The target, a nuclear transport factor 2 family protein from Cyanophyceae: MVPKDMLEHTTVSIEGVDNATVIRYMDDMNANDFDALIELFAPDGAMHPPFQKPIVGKEAILQFLQEDCKNLKVVPESGVEEPAEEGFEQFRVKGKVYSPWLNAWVNVAWRFSLNLEGKISLVAIEVIASPKELLKFVS

The starting nanobody, numbered sequentially along its chain: EVQLVESGGGVVQPGGSLRLSCVASRIIFGLNLTAWYRQTPGNQRDWLATIIGDDLTFYADSVKGRFTVSRDNAKNTVYLQMNSLRPEDTALYYCRDIIRNYWGQGTLVTVSS

Predicted starting complex, target first:
């Protein structure tokens, strides 16, 4: 009998995107496995969270994940591959994120830029909200 | 963890102006989602203004047109410019990091005739 805390993690499914790195990013985020998640980044990779400056380098990104991303839940829904500069792949994914600090689900878009080795060079996250929705979260 | 320090409070005559500052101890993450509140004794804190990023701003009706929130990225500082001050603006003013729900200790503004 498998204990509850040892249940298999489900792999997310993203309509229109089957890239392994993008899927693993979402799965590792949901599992709060930040040691695994950080290994998806190129050594000089960057994360650009919403409303914050870009975070460059694996050490800084790991610290941000540990401090700010614990207990987030990500639900990617659909995405597309986008045209990219030579030597990169680019994907745009839409979905939602549960933020424990806001106690709310937020619509977001991720933009992933992957290098030739399939590592994340940049992941940028944008909140998709009307001004009225945003005011509700920030007042 | 983020620690916030407000400054710039003081005593001013009605019609005067003050600029409050809010500084965060950790520059790396910045003050990208910062709000200002004020409180008088025995009352709840009142929301006044919020700045998101460089220039997306929201204001309570009671201060709209008189108060302006802004941000200096180089100094990791958020400002509240308060103009046309009135005696009813007398309060303890706080900044808040919305993302992490941290508050400063407050800075006192007194508007007296």
């Amino acid at each position: 009998m498998v204990p509850k805390d040892m249940l298999e993690h489900t792999t997310v499914s993203i309509e229109g995107v089957d890239n392994a790195t993008v899927i693993r990013y979402m799965d590792d985020m949901n599992a709060n496995d930040f040691d695994a998640l950080i290994e998806l980044f190129a050594p000089d990779g960057a994360m650009h969270p919403p409303f914050q400056k870009p975070i460059v380098g694996k050490e800084a990104i790991l610290q941000f994940l540990q401090e700010d991303c614990k207990n987030l839940k990500v639900v990617p829904e659909s995405g597309v591959e986008e045209p990219a500069e030579e030597g990169f792949e680019q994907f745009r994914v839409k979905g939602k994120v549960y933020s424990p600090w806001l106690n709310a689900w937020v619509n977001v878009a991720w933009r992933f830029s992957l290098n030739l080795e399939g590592k994340i060079s940049l992941v940028a996250i944008e909140v998709i909200a009307s001004p009225k929705e945003l005011l509700k979260f920030v007042s | 963890e983020v620690q916030l320090v407000e400054s710039g409070g003081g005593v001013v005559q009605p019609g005067g102006s003050l600029r409050l500052s809010c500084v965060a101890s950790r520059i790396i993450f910045g003050l990208n989602l910062t709000a200002w509140y004020r409180q008088t004794p025995g009352n709840q804190r009142d929301w006044l203004a919020t700045i998101i990023g460089d220039d997306l701003t929201f204001y309570a009706d009671s201060v709209k047109g008189r108060f302006t929130v802004s941000r200096d990225n180089a100094k990791n500082t958020v400002y509240l410019q308060m103009n046309s001050l009135r005696p009813e603006d007398t309060a303890l003013y706080y900044c808040r990091d919305i993302i992490r729900n941290y508050w400063g200790q407050g800075t006192l503004v007194t508007v007296s005739s």

The site combines a loop around target Phe51, a helix bearing Phe64 and the acidic Glu67 and Asp68, and a largely hydrophobic stretch from Pro131 to Val138. At the start, binder CDR1 meets the loop and helix, CDR2 and framework Trp47 lie against the hydrophobic stretch, and binder Arg26 and Arg100 form salt bridges with Glu67 and Asp68. Every structure and binding effect here comes from a predictive model, not from measurement. Each variant is built on the incumbent, the best design so far, and compared with it.

Phe29Asn is predicted to be neutral. The CDR1 phenyl ring rests on target Phe64, whereas the small, polar asparagine only grazes target Gln52. That aromatic contact appears dispensable in this pose, and the starting design remains the incumbent.

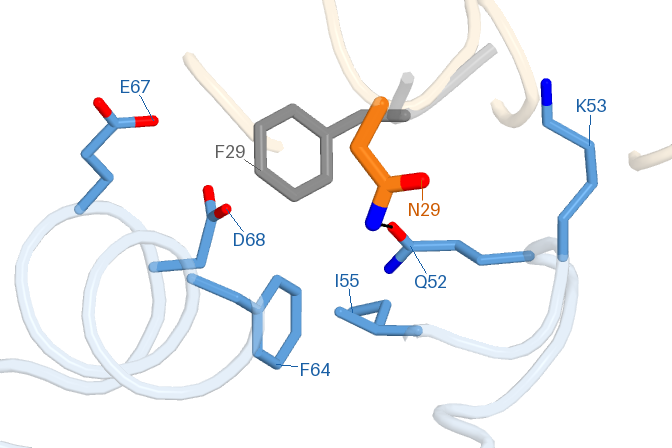
Phe29Asn beside target Gln52 and Phe64, with the old side chain gray, the new one orange and target residues blue. Here and below, any dashes link polar atoms that lie close in one sampled model; the text counts only contacts that most of the models share.

With Ile99Phe, predicted affinity rises. The CDR3 isoleucine hardly reaches target Gln52 and Trp101, but phenylalanine settles against Pro50, Phe51, Leu102 and Val127, a nonpolar cluster that plausibly rewards its longer reach. The pose shifts: binder Ile28 and Tyr37 gain hydrogen bonds to the backbone of target Lys53 and Val138, while binder Asn32 loses its bond to Phe51. Phe99 is carried forward.

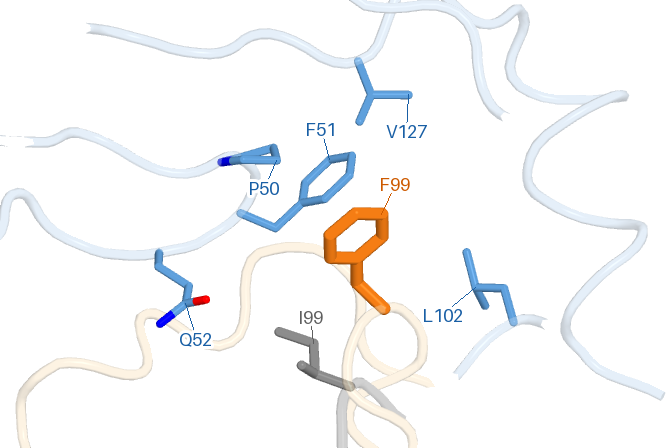
Ile99Phe with target Pro50, Phe51, Leu102 and Val127.

Thr34Val+Leu56Arg is less likely to bind, by the model. Beforehand, Thr34 in CDR1 has no stable contact and Leu56 in CDR2 lies on target Pro131. The variant cannot be placed with confidence, so there are no new contacts to interpret, and it is dropped.

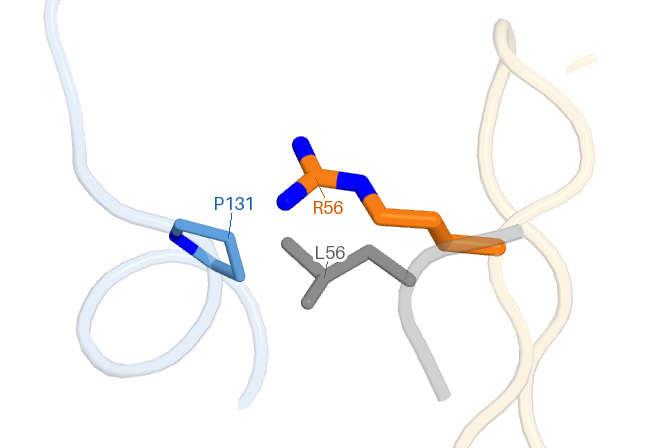
Leu56Arg near target Pro131.

Leu56Arg alone sends predicted affinity sharply down, again without a reliable pose. A charged side chain is probably a poor partner for the nonpolar ring of target Pro131. This substitution could account for the previous loss without any help from Val34. Leu56 stays.

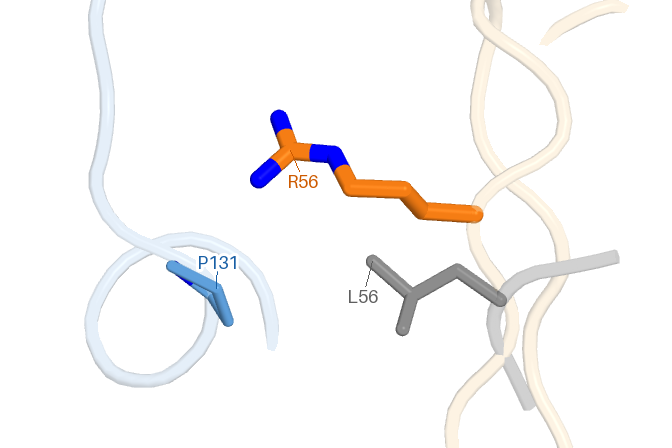
Leu56Arg as a single substitution, with target Pro131.

Leu56Met+Arg96Trp+Phe99Leu is inferior by the score. Met56 leaves target Pro131 and only brushes Leu134. In CDR3, Trp96 loses the arginine's hydrogen bond to the backbone of target Phe137, and Leu99 withdraws from the nonpolar cluster. The pose moves, breaking the hydrogen bonds of binder Ile28 and Tyr37. Any of these losses could matter, and none of the substitutions is kept.

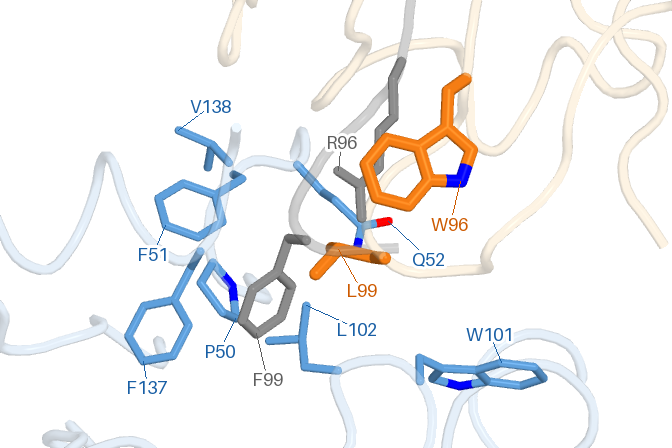
Phe99Leu and Arg96Trp with target Pro50, Phe51, Leu102 and Phe137.

For Arg26Leu+Thr50Ala+Leu56Phe, predicted affinity is lower. Leucine cannot sustain the CDR1 salt bridge to target Glu67, and the short Ala50 in CDR2 keeps little of threonine's contact with target Leu135. Phe56 still lies on Pro131, and binder Phe29 gains packing on target Phe64. The lost contacts are plausible causes, but their effects are not separated. The incumbent stands.

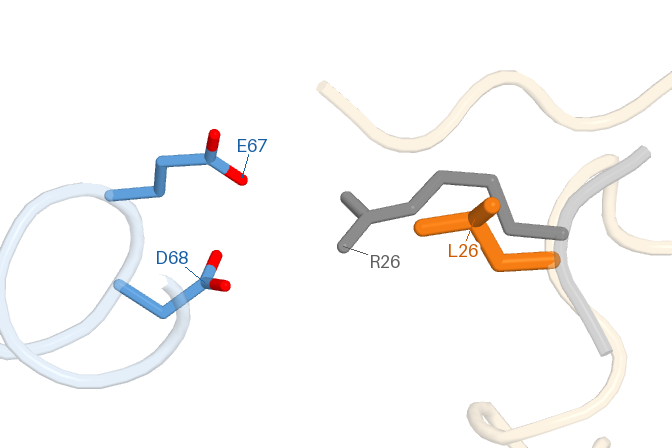
Arg26Leu opposite target Glu67 and Asp68.

Arg26Asn+Asn32Val leaves predicted affinity essentially unchanged. Asn26 gives up the salt bridge to target Glu67, while Val32 keeps contact with Phe51 and adds Gln52. In the shifted pose, binder Thr50 replaces Tyr37 in hydrogen bonding to the backbone of target Val138. The salt bridge is apparently either minor or offset by these changes. Neither substitution is retained.

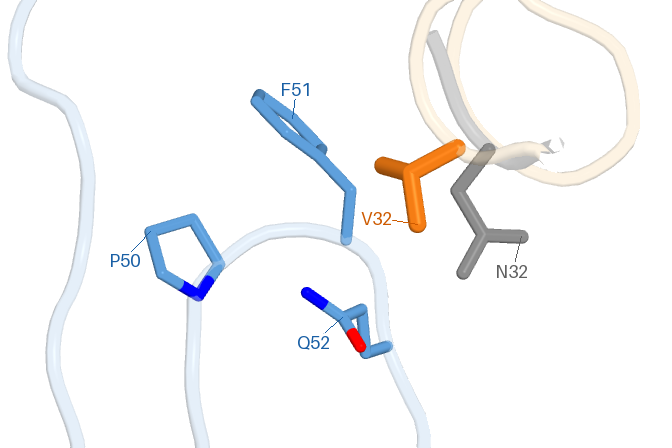
Asn32Val with target Pro50, Phe51 and Gln52, the old binder laid onto the new pose.

Ile98Val+Phe99Met is predicted to be beneficial. In CDR3, the smaller Val98 touches target Phe137 as well as Val138. Met99 holds on to target Phe51 and Leu102 but not Pro50 or Val127, and binder Arg100 loses a hydrogen bond to Gln52. The contacts do not clearly explain the gain, though a flexible methionine may preserve useful reach while letting its neighbor fit better. The pair enters the incumbent.

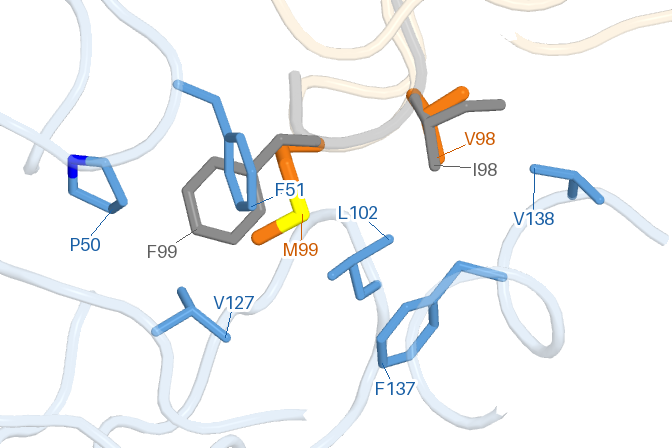
Ile98Val and Phe99Met with target Phe51, Leu102, Phe137 and Val138.

Asn32Pro+Leu33Phe+Thr34Val is superior by the score. Pro32 lies against target Gln52 as well as Phe51, Phe33 meets Phe137 and Val138 where leucine met Phe51, and Val34 remains without a stable contact. The pose changes, bringing binder Phe29 onto target Ile55, Gln63 and Phe64 at the expense of Arg26's salt bridges and Ile28's backbone hydrogen bond. Proline may stiffen CDR1 and the new ring may suit the hydrophobic stretch, but the gain belongs to the group, and all three are carried forward.

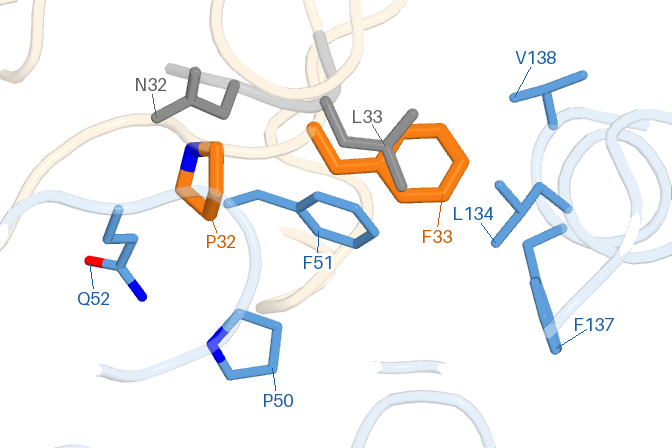
Asn32Pro and Leu33Phe with target Phe51, Gln52, Phe137 and Val138.

Predicted affinity falls with Phe58Gln. The CDR2 ring spans target Pro131 and Leu135, whereas glutamine retains only Leu135, and binder Phe33 also comes away from target Phe137. A polar amide presumably covers this nonpolar surface less well, so Phe58 is kept.

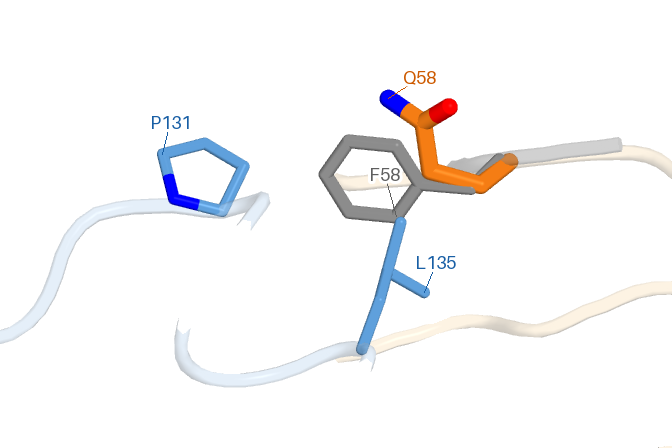
Phe58Gln with target Pro131 and Leu135.

Arg96Gly is predicted to be deleterious. Glycine has no side chain to donate arginine's hydrogen bond to the backbone of target Phe137. As this is a single substitution, it supports a real role for Arg96 in the model, although added flexibility at the base of CDR3 may contribute. The arginine stays.

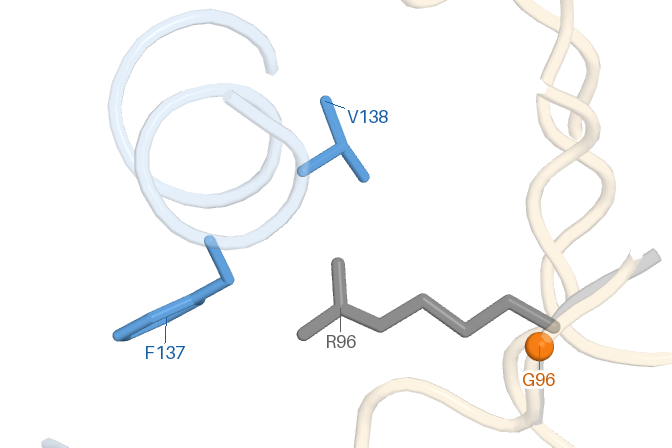
Arg96Gly with target Phe137 and Val138.

Gly30Arg+Thr50Ser is far less likely to bind, by the model. Arg30 in CDR1 packs against target Gln52, which glycine scarcely reached, but Ser50 lacks threonine's methyl group and nearly loses Val138. Binder Ala35 also leaves Val138, and Phe29 leaves Gln63. Looser packing or the loss of glycine's backbone freedom could be responsible, and the pair is discarded.

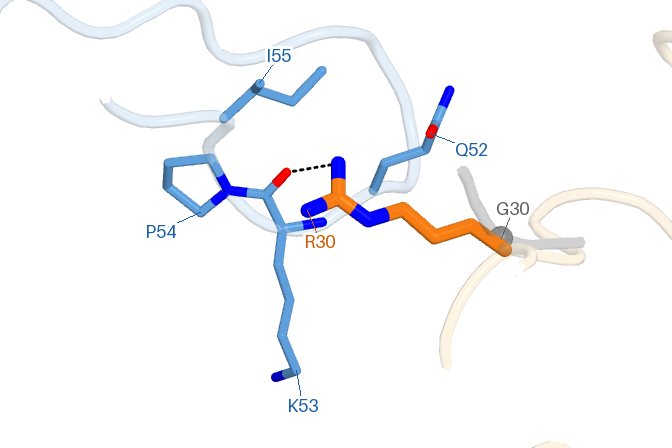
Gly30Arg beside target Gln52, Lys53, Pro54 and Ile55.

With Thr50Ile+Arg100His+Asn101Ser, predicted affinity is much lower. Ile50 still contacts target Val138. In CDR3, His100 exchanges the salt bridge to Asp68 for a hydrogen bond and touches target Trp101, while Ser101 loses a marginal contact with that tryptophan. Binder Phe33 moves from Phe137 and Val138 to Phe51, and Ala35 loses Val138, although Met99 gains Leu102. Crowding by isoleucine and the weakened charge pairing are both candidate causes. The incumbent is unchanged.

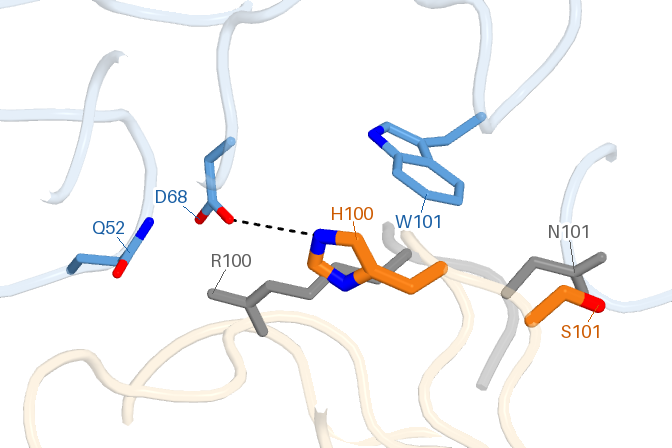
Arg100His and Asn101Ser with target Gln52, Asp68 and Trp101.

Phe29Tyr+Leu33's replacement aside, the incumbent's CDR1 is altered again in Phe29Tyr+Phe33Asn+Thr50Asn, which is markedly inferior by the score. In the incumbent, Phe29 covers target Ile55, Gln63 and Phe64, Phe33 covers Phe137 and Val138, and Thr50 adjoins Val138. The variant yields no trustworthy pose. Making all three positions more polar probably conflicts with these mostly nonpolar surfaces, and none of the substitutions is adopted.

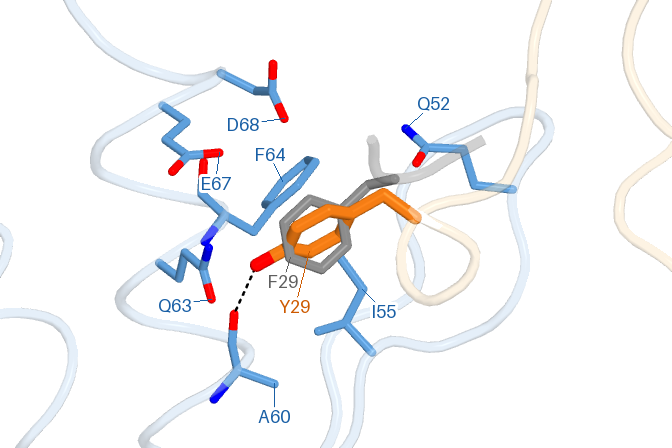
Phe29Tyr near target Ile55, Gln63 and Phe64.

Phe29His+Asn101Ser makes little difference to predicted affinity. His29 keeps target Ile55, trades Gln63 and Phe64 for Gln52 and Lys53, and hydrogen bonds to the Lys53 backbone, which may compensate. Ser101 skims target Trp101 as asparagine did, making it an unlikely sole cause of the earlier large loss. The incumbent is retained.

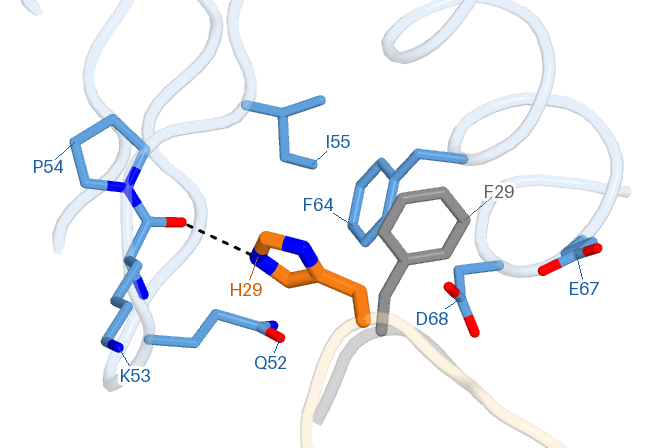
Phe29His with target Gln52, Lys53, Ile55 and Phe64.

The best design carries Asn32Pro+Leu33Phe+Thr34Val+Ile98Val+Ile99Met. It is far more likely to bind than the start, by the model, although its interface is predicted with only moderate confidence.

Its sequence: EVQLVESGGGVVQPGGSLRLSCVASRIIFGLPFVAWYRQTPGNQRDWLATIIGDDLTFYADSVKGRFTVSRDNAKNTVYLQMNSLRPEDTALYYCRDVMRNYWGQGTLVTVSS

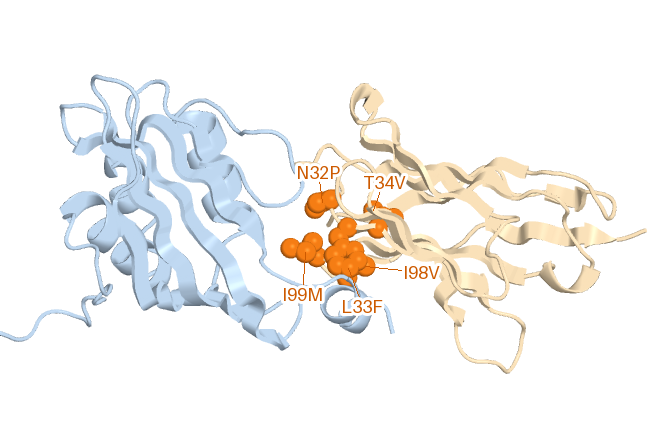
The final complex, with the target pale blue, the binder pale orange and side chains that differ from the start as orange spheres.

The predictions favor close, mostly nonpolar coverage of the target from Pro131 to Val138. Binder Phe58 lies on Pro131 and Leu135, Ile52 bridges Leu134 and Phe51, Phe33 and Val98 meet Phe137, and Phe33, Ala35, Tyr37, Trp47 and Thr50 surround Val138. The supporting polar contacts are hydrogen bonds from binder Arg96 and Tyr37 to the target backbone, and the salt bridge from Arg100 to Asp68. Pro32 suits the target's Phe51 loop, though it is supported only as part of a group. Phenylalanine or methionine is favored at binder position 99, even though Met99 is not among the main contacts of the final pose.

Binder positions 29 and 101 look tolerant, and the Arg26 salt bridge appears expendable. The clearest things to avoid, by the model, are arginine at binder position 56, glutamine at 58 and removal of the Arg96 side chain. Thr50 is also best kept, since every variant replacing it is predicted to be worse, although each carries other substitutions too.